# Nanobody design review: a cupin from Ensifer adhaerens

The target is a cupin domain-containing protein from Ensifer adhaerens.

Target sequence: MEMIRLQGREAGPADNLWLGVSTIEPGGGTTLDASASEKFYVVLTGEVIVSNGSEEVALHRWDSCRFAPGESRALRNGSSEAAMILLAMPLSPSPAAPPKT

Starting nanobody, numbered sequentially: QVQLVESGGGLVQSGDSLRLSCTASGRISDINESGWYRQAPGKRRELVADIYSTGRTEYADSVKGRFTISRDNTKDTVYLQMNSLKPEDTAVYYCNAFIFSTENYYWGKGTQVTVSS

Backbone model:
């Protein structure tokens, strides 16, 4: 899986969020993991199977989904073609950082 | 799976130097972005420095010229060299990283830096 930053961070100024695009090879993806920050995904080409650990859905070009803060997320390209997916996330990692007991 | 561990904090005197380290307990060879944040008592957590996979760096104005962020690709470690420390630098310092293979940010638990006058 390879990502390119399109806007924000090293790719230029932004006030609220950054954008990146990832290429997912056949059989590629992520583990089931959670972020403290909200995520938005948009499929640009191919098929990406998205999961929250309980449900799966196949997303195709222009399909989108949201993962809430703390919601588990996995991505998988189960097809024979490369897929491309856009990710949007907040610029600031949460200032209310993970609680410490 | 991925856990970040900070080290190198402590009690020092004004004008001293410290070097903070941030190491992933798994592997961090595919870090896209890593940074150091700090939080003083009663204040919001603030950015101190960022480093990107391209080698580009950013610094808060309050630390420019005194602090240097760097990355050692051979050790999967990100460093913050803190020179000319001031009492105002007293805070808990947190590292974070964005990892390509998981597309997530991860945070360490923090390390205390205390600078006495």
């Amino acid at each position: 899986m390879e990502m390119i930053r399109l806007q924000g961070r090293e790719a230029g100024p932004a006030d609220n969020l950054w954008l990146g695009v990832s290429t997912i090879e056949p059989g590629g993806g992520t583990t089931l993991d959670a972020s403290a920050s909200e995520k938005f995904y948009v499929v640009l080409t191919g098929e990406v199977i998205v999961s929250n650990g309980s449900e799966e859905v196949a997303l195709h070009r222009w399909d989108s989904c949201r993962f809430a803060p703390g919601e588990s997320r996995a991505l998988r390209n189960g097809s024979s073609e490369a897929a491309m997916i856009l990710l949007a996330m907040p610029l600031s990692p949460s200032p209310a950082a993970p609680p410490k007991t | 799976q991925v856990q970040l561990v900070e080290s190198g904090g402590g009690l020092v005197q004004s004008g001293d130097s410290l070097r903070l380290s941030c190491t992933a307990s798994g592997r961090i060879s595919d870090i896209n972005e890593s940074g150091w944040y700090r939080q003083a008592p009663g204040k919001r957590r603030e950015l101190v420095a960022d480093i990107y996979s391209t080698g580009r760096t950013e610094y808060a104005d309050s630390v420019k010229g005194r602090f240097t962020i760097s990355r050692d690709n051979t050790k999967d470690t990100v460093y913050l060299q803190m020179n000319s420390l001031k009492p105002e630098d007293t805070a808990v310092y947190y590292c974070n990283a964005f990892i390509f293979s998981t597309e997530n940010y991860y945070w360490g638990k923090g390390t205390q830096v205390t600078v006495s006058s």

All structures and binding outcomes here are predicted rather than measured.

## 1. Positions 32 and 98

The first variant changes binder asparagine 32 to tyrosine and phenylalanine 98 to valine. Asn32 hydrogen-bonds to target Arg5, and Phe98 rests against target Met3 and Trp18. The predicted binding call is a large loss. No reliable complex emerges, perhaps because valine underfills a hydrophobic patch or tyrosine crowds the interface.

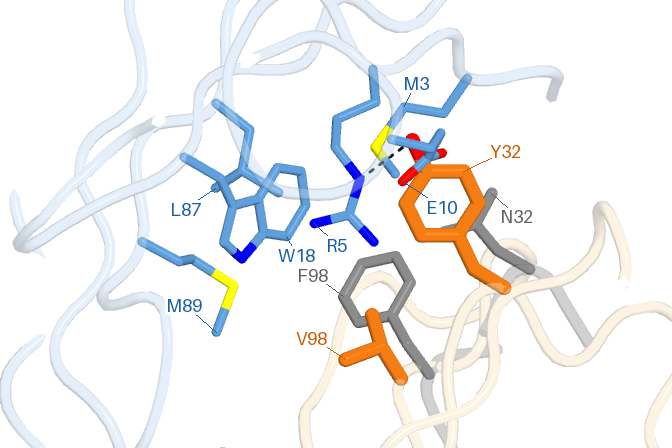
Asparagine 32 to tyrosine and phenylalanine 98 to valine, with old side chains gray, new ones orange, and target residues including Met3, Arg5 and Trp18 blue. Here and below, any dashes link polar atoms that lie close in one sampled model; the text follows the consensus of the predictions, so the two can differ.

## 2. Positions 33 and 98

The replacements are glutamate 33 to isoleucine and phenylalanine 98 to methionine. Glu33 forms salt bridges with target Arg5 and Arg9, while Phe98 covers target Met3 and Trp18. Against the starting design, the variant is predicted to bind far more weakly. Its placement is uncertain, plausibly because isoleucine cannot balance the arginines' charge.

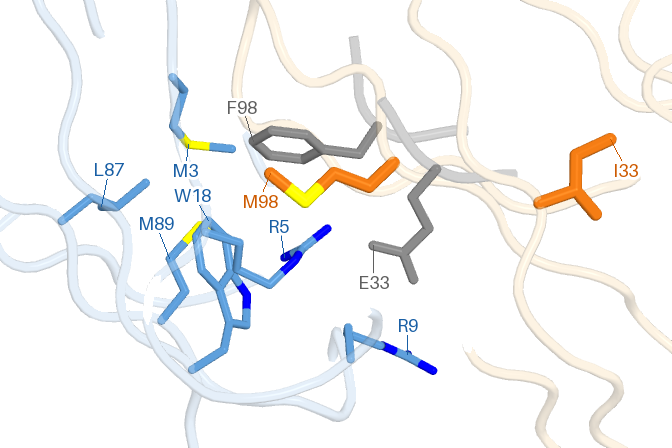
Glutamate 33 to isoleucine and phenylalanine 98 to methionine, with target Arg5, Arg9 and Trp18.

## 3. Positions 33 and 52

This variant takes glutamate 33 to serine and tyrosine 52 to lysine. Glu33 pairs with both target arginines, and Tyr52 lies against target Arg9 and Glu10. Predicted affinity falls sharply. No dependable pose forms; removing an acid and adding a base probably suits these arginines poorly.

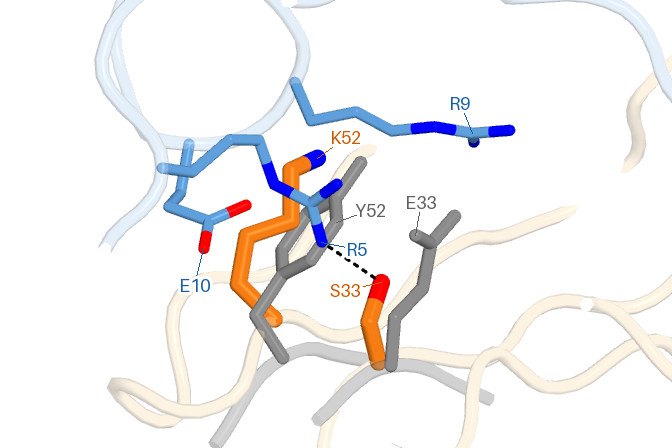
Glutamate 33 to serine and tyrosine 52 to lysine, with target Arg5, Arg9 and Glu10.

## 4. Position 101

In CDR3, serine 101 to alanine alters a residue that grazes target Gly29 and Thr30. The computed call is a gain, making this the working design. Ala101 also brushes target Met1, and binder Tyr37 gains a hydrogen bond to target Arg9. The faint local contacts do not explain the improvement.

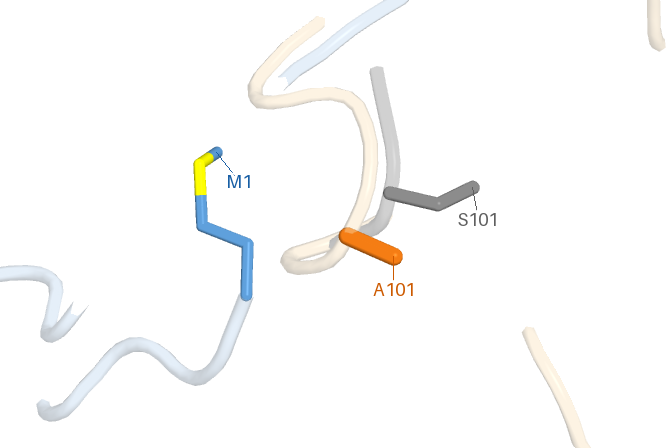
Serine 101 to alanine, with target Met1.

## 5. Positions 100, 102 and 104

Next come phenylalanine 100 to tyrosine, threonine 102 to arginine and asparagine 104 to methionine. Phe100 touches target Met3, Thr102's backbone bonds to target Arg73, and Asn104 hydrogen-bonds to target Asp33, Lys39 and the Ala34 backbone. Versus the working design, the variant is predicted to bind tighter, and all three replacements carry forward.

Tyr100 adds a hydrogen bond to target Glu10, Arg102 keeps the backbone bond, and Met104 lies along target Asp33, Ala34 and Ser35. Binder Glu103 gains a salt bridge to target Arg73. Both the new polar links and the packing may contribute.

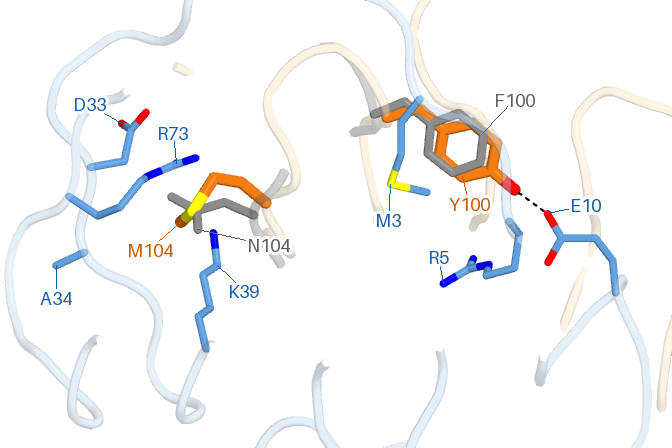
Phenylalanine 100 to tyrosine and asparagine 104 to methionine, with target Met3, Glu10 and Asp33.

## 6. Positions 52 and 56

The CDR2 replacements are tyrosine 52 to phenylalanine and arginine 56 to leucine. Tyr52 contacts target Arg9 and Glu10; Arg56 touches that glutamate and bonds to its backbone. Predicted affinity is maintained, and the working design stands. Both new residues preserve the packing, suggesting the lost hydrogen bond is dispensable.

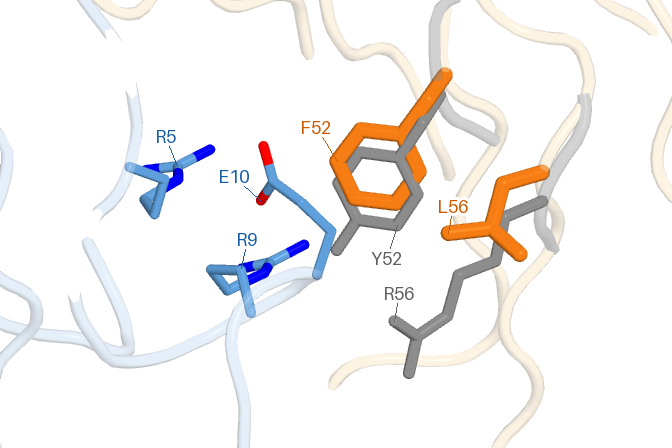
Tyrosine 52 to phenylalanine and arginine 56 to leucine, with target Arg9 and Glu10.

## 7. Positions 54, 58 and 100

This variant combines threonine 54 to serine, glutamate 58 to leucine and tyrosine 100 to tryptophan. Thr54 has no stable contact, Glu58 grazes target Arg9, and Tyr100 engages target Met3 and Glu10. The modelled call is a loss. Ser54 stays uninvolved and Leu58 settles against target Arg9. Trp100 retains target Met3 but loses the Glu10 bond, a plausible cause.

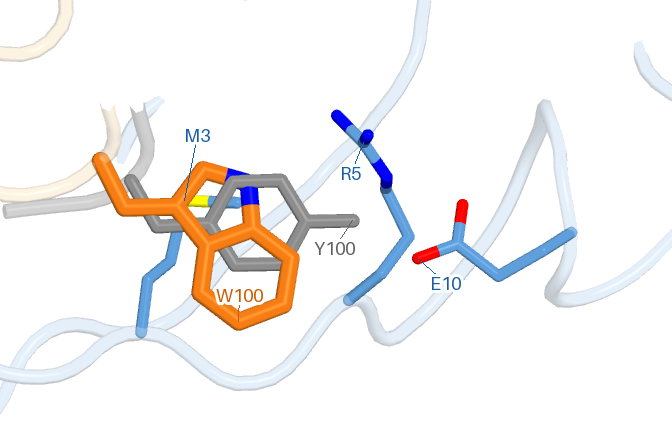
Tyrosine 100 to tryptophan, with target Met3, Arg5 and Glu10.

## 8. Positions 50, 56, 100 and 103

The replacements are aspartate 50 to tyrosine, arginine 56 to phenylalanine, tyrosine 100 to serine and glutamate 103 to isoleucine. Asp50 pairs with target Arg9, Arg56 and Tyr100 bond to target Glu10, and Glu103 links target Ser22, Lys39, Tyr41 and Arg73. Compared with the working design, predicted binding is far weaker. No credible pose remains, probably because so many polar anchors disappear together.

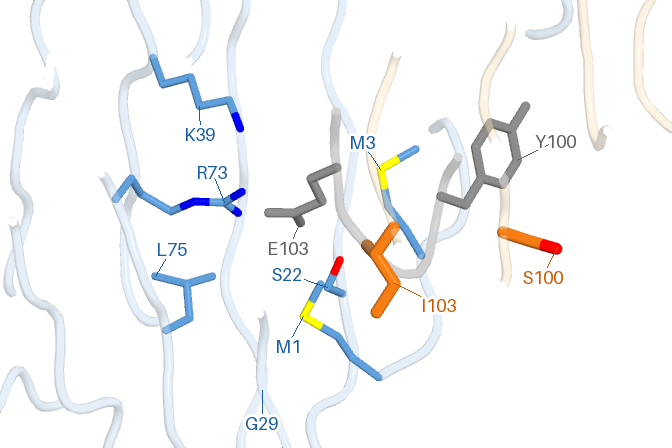
Tyrosine 100 to serine and glutamate 103 to isoleucine, overlaid on the working design's pose, with target Met3, Ser22 and Arg73.

## 9. Position 52

Tyrosine 52 to phenylalanine, now alone, alters the ring against target Arg9 and Glu10. Expected affinity holds level, and the replacement is not adopted. Phe52 keeps only the Glu10 contact, so the hydroxyl appears to add little.

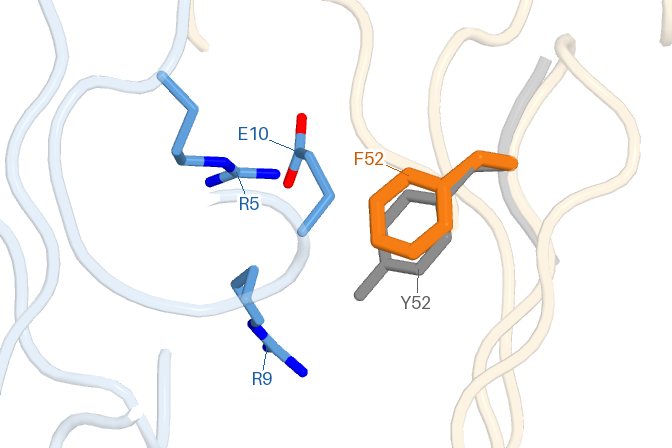
Tyrosine 52 to phenylalanine, with target Arg5, Arg9 and Glu10.

## 10. Positions 56 and 98

Arginine 56 to glutamine accompanies phenylalanine 98 to tyrosine. Arg56 bonds to target Glu10, and Phe98 covers target Met3 and Trp18. The predicted call is a loss. Gln56 scarcely reaches that glutamate, Tyr98 keeps its packing, and binder Glu103 loses its bridge to target Arg73. Either weakened contact could matter, as could a hydroxyl in hydrophobic surroundings.

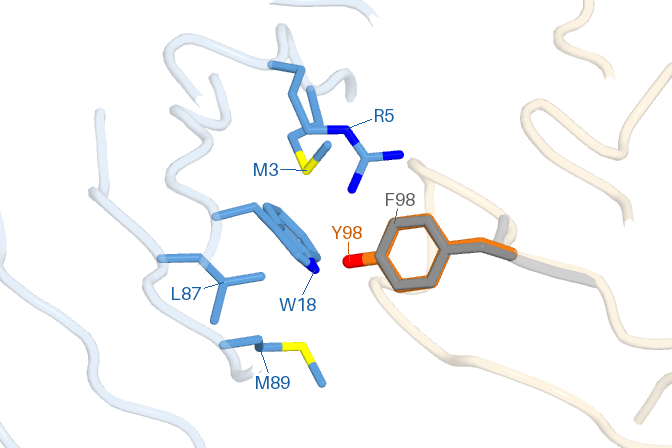
Phenylalanine 98 to tyrosine, with target Met3 and Trp18.

## 11. Positions 50, 52, 103 and 105

This variant changes aspartate 50 to tyrosine, tyrosine 52 to phenylalanine, glutamate 103 to aspartate and tyrosine 105 to phenylalanine. Asp50 and Tyr52 meet target Arg9, Glu103 holds its polar network, and Tyr105 hydrogen-bonds to target Trp18. Relative to the working design, it is predicted to bind more weakly.

Asp103, probably too short, keeps target Tyr41 but loses the Ser22 bond and Arg73 salt bridge. The three new rings only pack. Target Arg9 loses its bridges to binder Glu33 and Asp50, and a new one to binder Glu58 seems insufficient compensation.

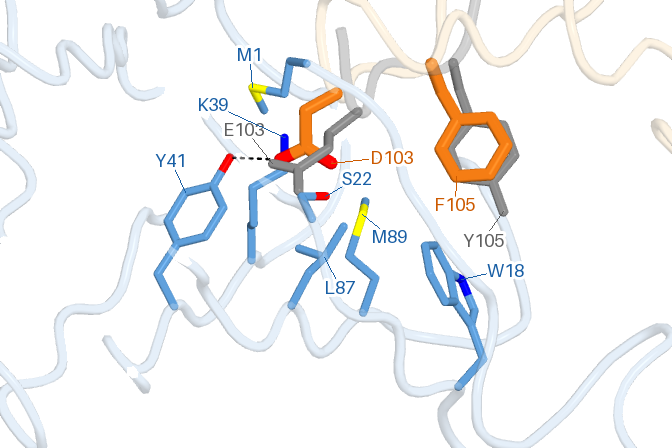
Glutamate 103 to aspartate and tyrosine 105 to phenylalanine, with target Trp18, Ser22 and Tyr41.

## 12. Positions 100 and 104

Tyrosine 100 to lysine joins methionine 104 to lysine. Tyr100 spans target Met3 and Glu10, while Met104 lines the target's Asp33 loop. Computed affinity drops steeply. The lysines form salt bridges with target Glu2 and Asp33 respectively, but Tyr100's contacts vanish, along with other bonds to target Glu10 and Arg73. The new charge pairs apparently cannot repay those losses.

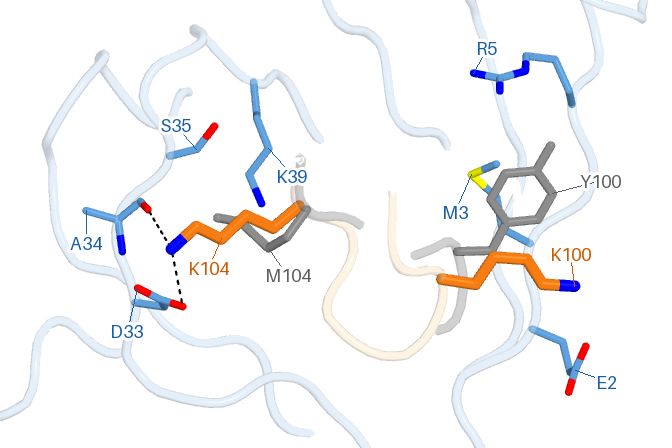
Tyrosine 100 and methionine 104 to lysine, with target Glu2, Met3 and Asp33.

## 13. Positions 56, 58, 103 and 105

The replacements are arginine 56 to leucine, glutamate 58 to serine, glutamate 103 to serine and tyrosine 105 to phenylalanine. The old residues' target partners include Glu10, Arg9, Arg73 and Trp18, respectively. The predicted call is a large loss. The binder cannot be placed reliably, possibly because serine cannot sustain Glu103's network.

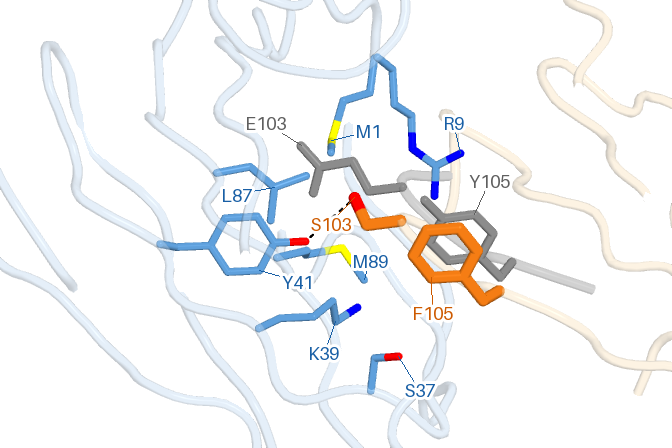
Glutamate 103 to serine and tyrosine 105 to phenylalanine, with target Lys39, Tyr41 and Met89.

## 14. Positions 32, 52, 54 and 58

This variant takes asparagine 32 to aspartate, tyrosine 52 to phenylalanine, threonine 54 to serine and glutamate 58 to leucine. Asn32 and Thr54 currently lack stable contacts, Tyr52 meets target Arg9 and Glu10, and Glu58 skims that arginine. Against the working design, it is modelled as binding tighter, and all four are kept.

Leu58 now rests on target Arg9, while the other three positions' contacts are unchanged. That packing may help, though it is not isolated. Ser54 and Leu58 also occur in variant 7, which points to Trp100 as the problem there.

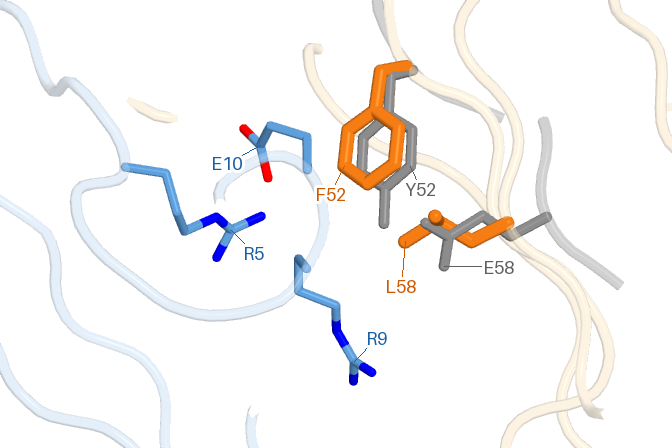
Tyrosine 52 to phenylalanine and glutamate 58 to leucine, with target Arg9 and Glu10.

## 15. Positions 56, 58, 100 and 105

Next are arginine 56 to leucine, leucine 58 to valine, tyrosine 100 to histidine and tyrosine 105 to asparagine. Arg56 and Tyr100 bond to target Glu10, Leu58 touches target Arg9, and Tyr105 engages target Trp18 and Met89. Predicted affinity decreases greatly. Leu56 and His100 pack without hydrogen bonds, Val58 loses contact, and Asn105 only brushes target Met89. The smaller side chains probably leave the interface underfilled.

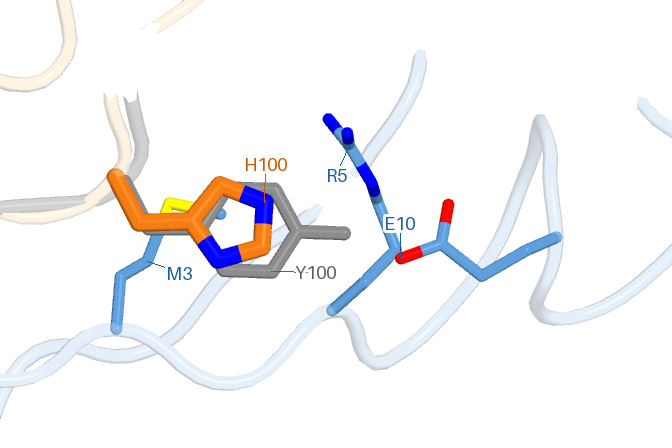
Tyrosine 100 to histidine, with target Met3, Arg5 and Glu10.

## 16. Positions 28 and 56

Isoleucine 28 to threonine comes with arginine 56 to leucine. Ile28 has no lasting contact, and Arg56 bonds to the backbone of target Glu10. The computed call is a gain, and both enter the working design.

Thr28 stays uninvolved and Leu56 leans on target Glu10. Binder Arg45 gains contacts with target Ser92 and Pro93, and binder Tyr105 bonds to target Arg5. Since Leu56 brings no gain in variant 6, a subtle repositioning may be responsible; the local contacts do not explain it.

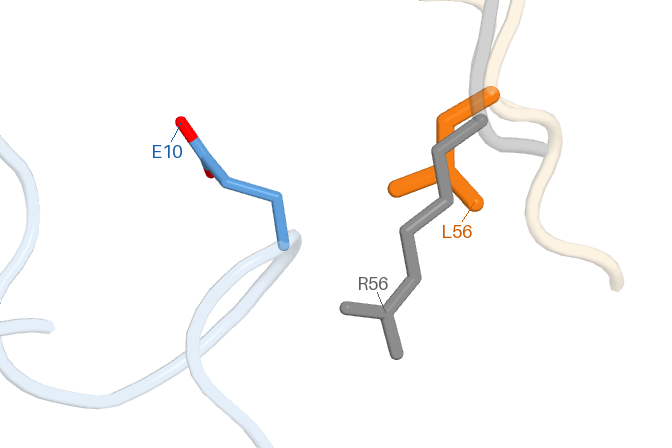
Arginine 56 to leucine, with target Glu10.

## 17. Positions 58, 100 and 104

The replacements are leucine 58 to histidine, tyrosine 100 to phenylalanine and methionine 104 to asparagine. Leu58 touches target Arg9, Tyr100 target Met3 and Glu10, and Met104 the target's Asp33 loop. Versus the working design, predicted binding is much weaker. His58 hardly reaches target Arg9, Phe100 cannot bond to target Glu10, and binder Glu103 loses its bridge to target Arg73. Asn104's restored bonds to target Ala34 and Lys39 apparently fall short of compensating.

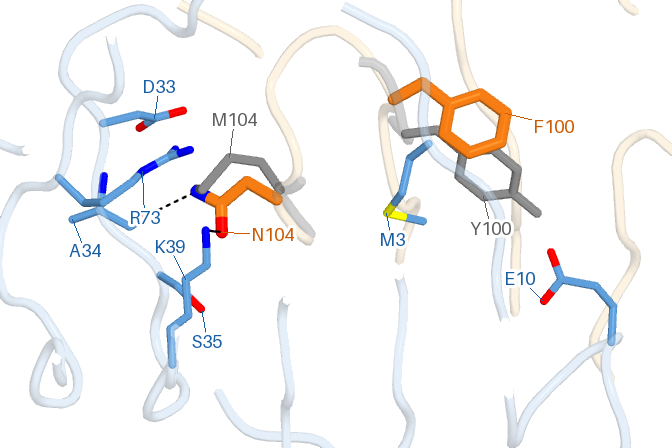
Tyrosine 100 to phenylalanine and methionine 104 to asparagine, with target Glu10, Ala34 and Lys39.

## What the predictions favor

Variant 16 is the best overall, with far better predicted binding than the start: QVQLVESGGGLVQSGDSLRLSCTASGRTSDIDESGWYRQAPGKRRELVADIFSSGLTLYADSVKGRFTISRDNTKDTVYLQMNSLKPEDTAVYYCNAFIYAREMYYWGKGTQVTVSS

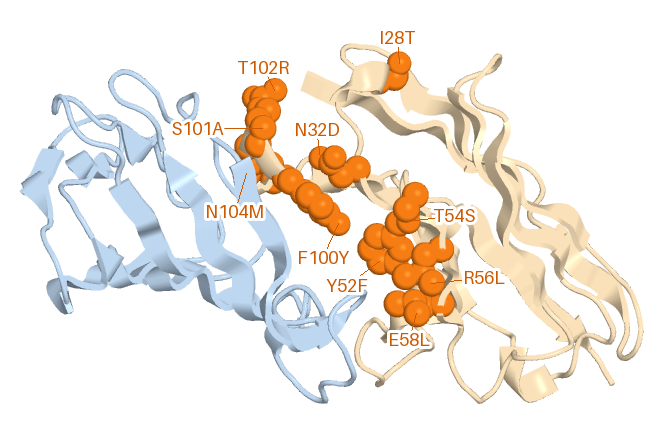
The final complex, with the target pale blue, the binder pale orange and replaced side chains as orange spheres.

The predictions favor binder acids facing the target's arginines: Glu33 and Asp50 at the Arg5 and Arg9 patch, and a full-length Glu103 reaching target Ser22, Tyr41 and Arg73. They also favor the binder aromatics Phe98, Tyr100 and Tyr105 over target Met3, Trp18 and Met89, with Tyr100 bonding to target Glu10. Nonpolar packing suits binder positions 52, 56, 58 and 104, and alanine is preferred to serine at 101.

Most replacements come in groups, so individual roles remain inferences. On that basis, avoid removing or shortening the anchoring acids, shrinking the aromatics, replacing Tyr100, or adding lysines simply to create salt bridges.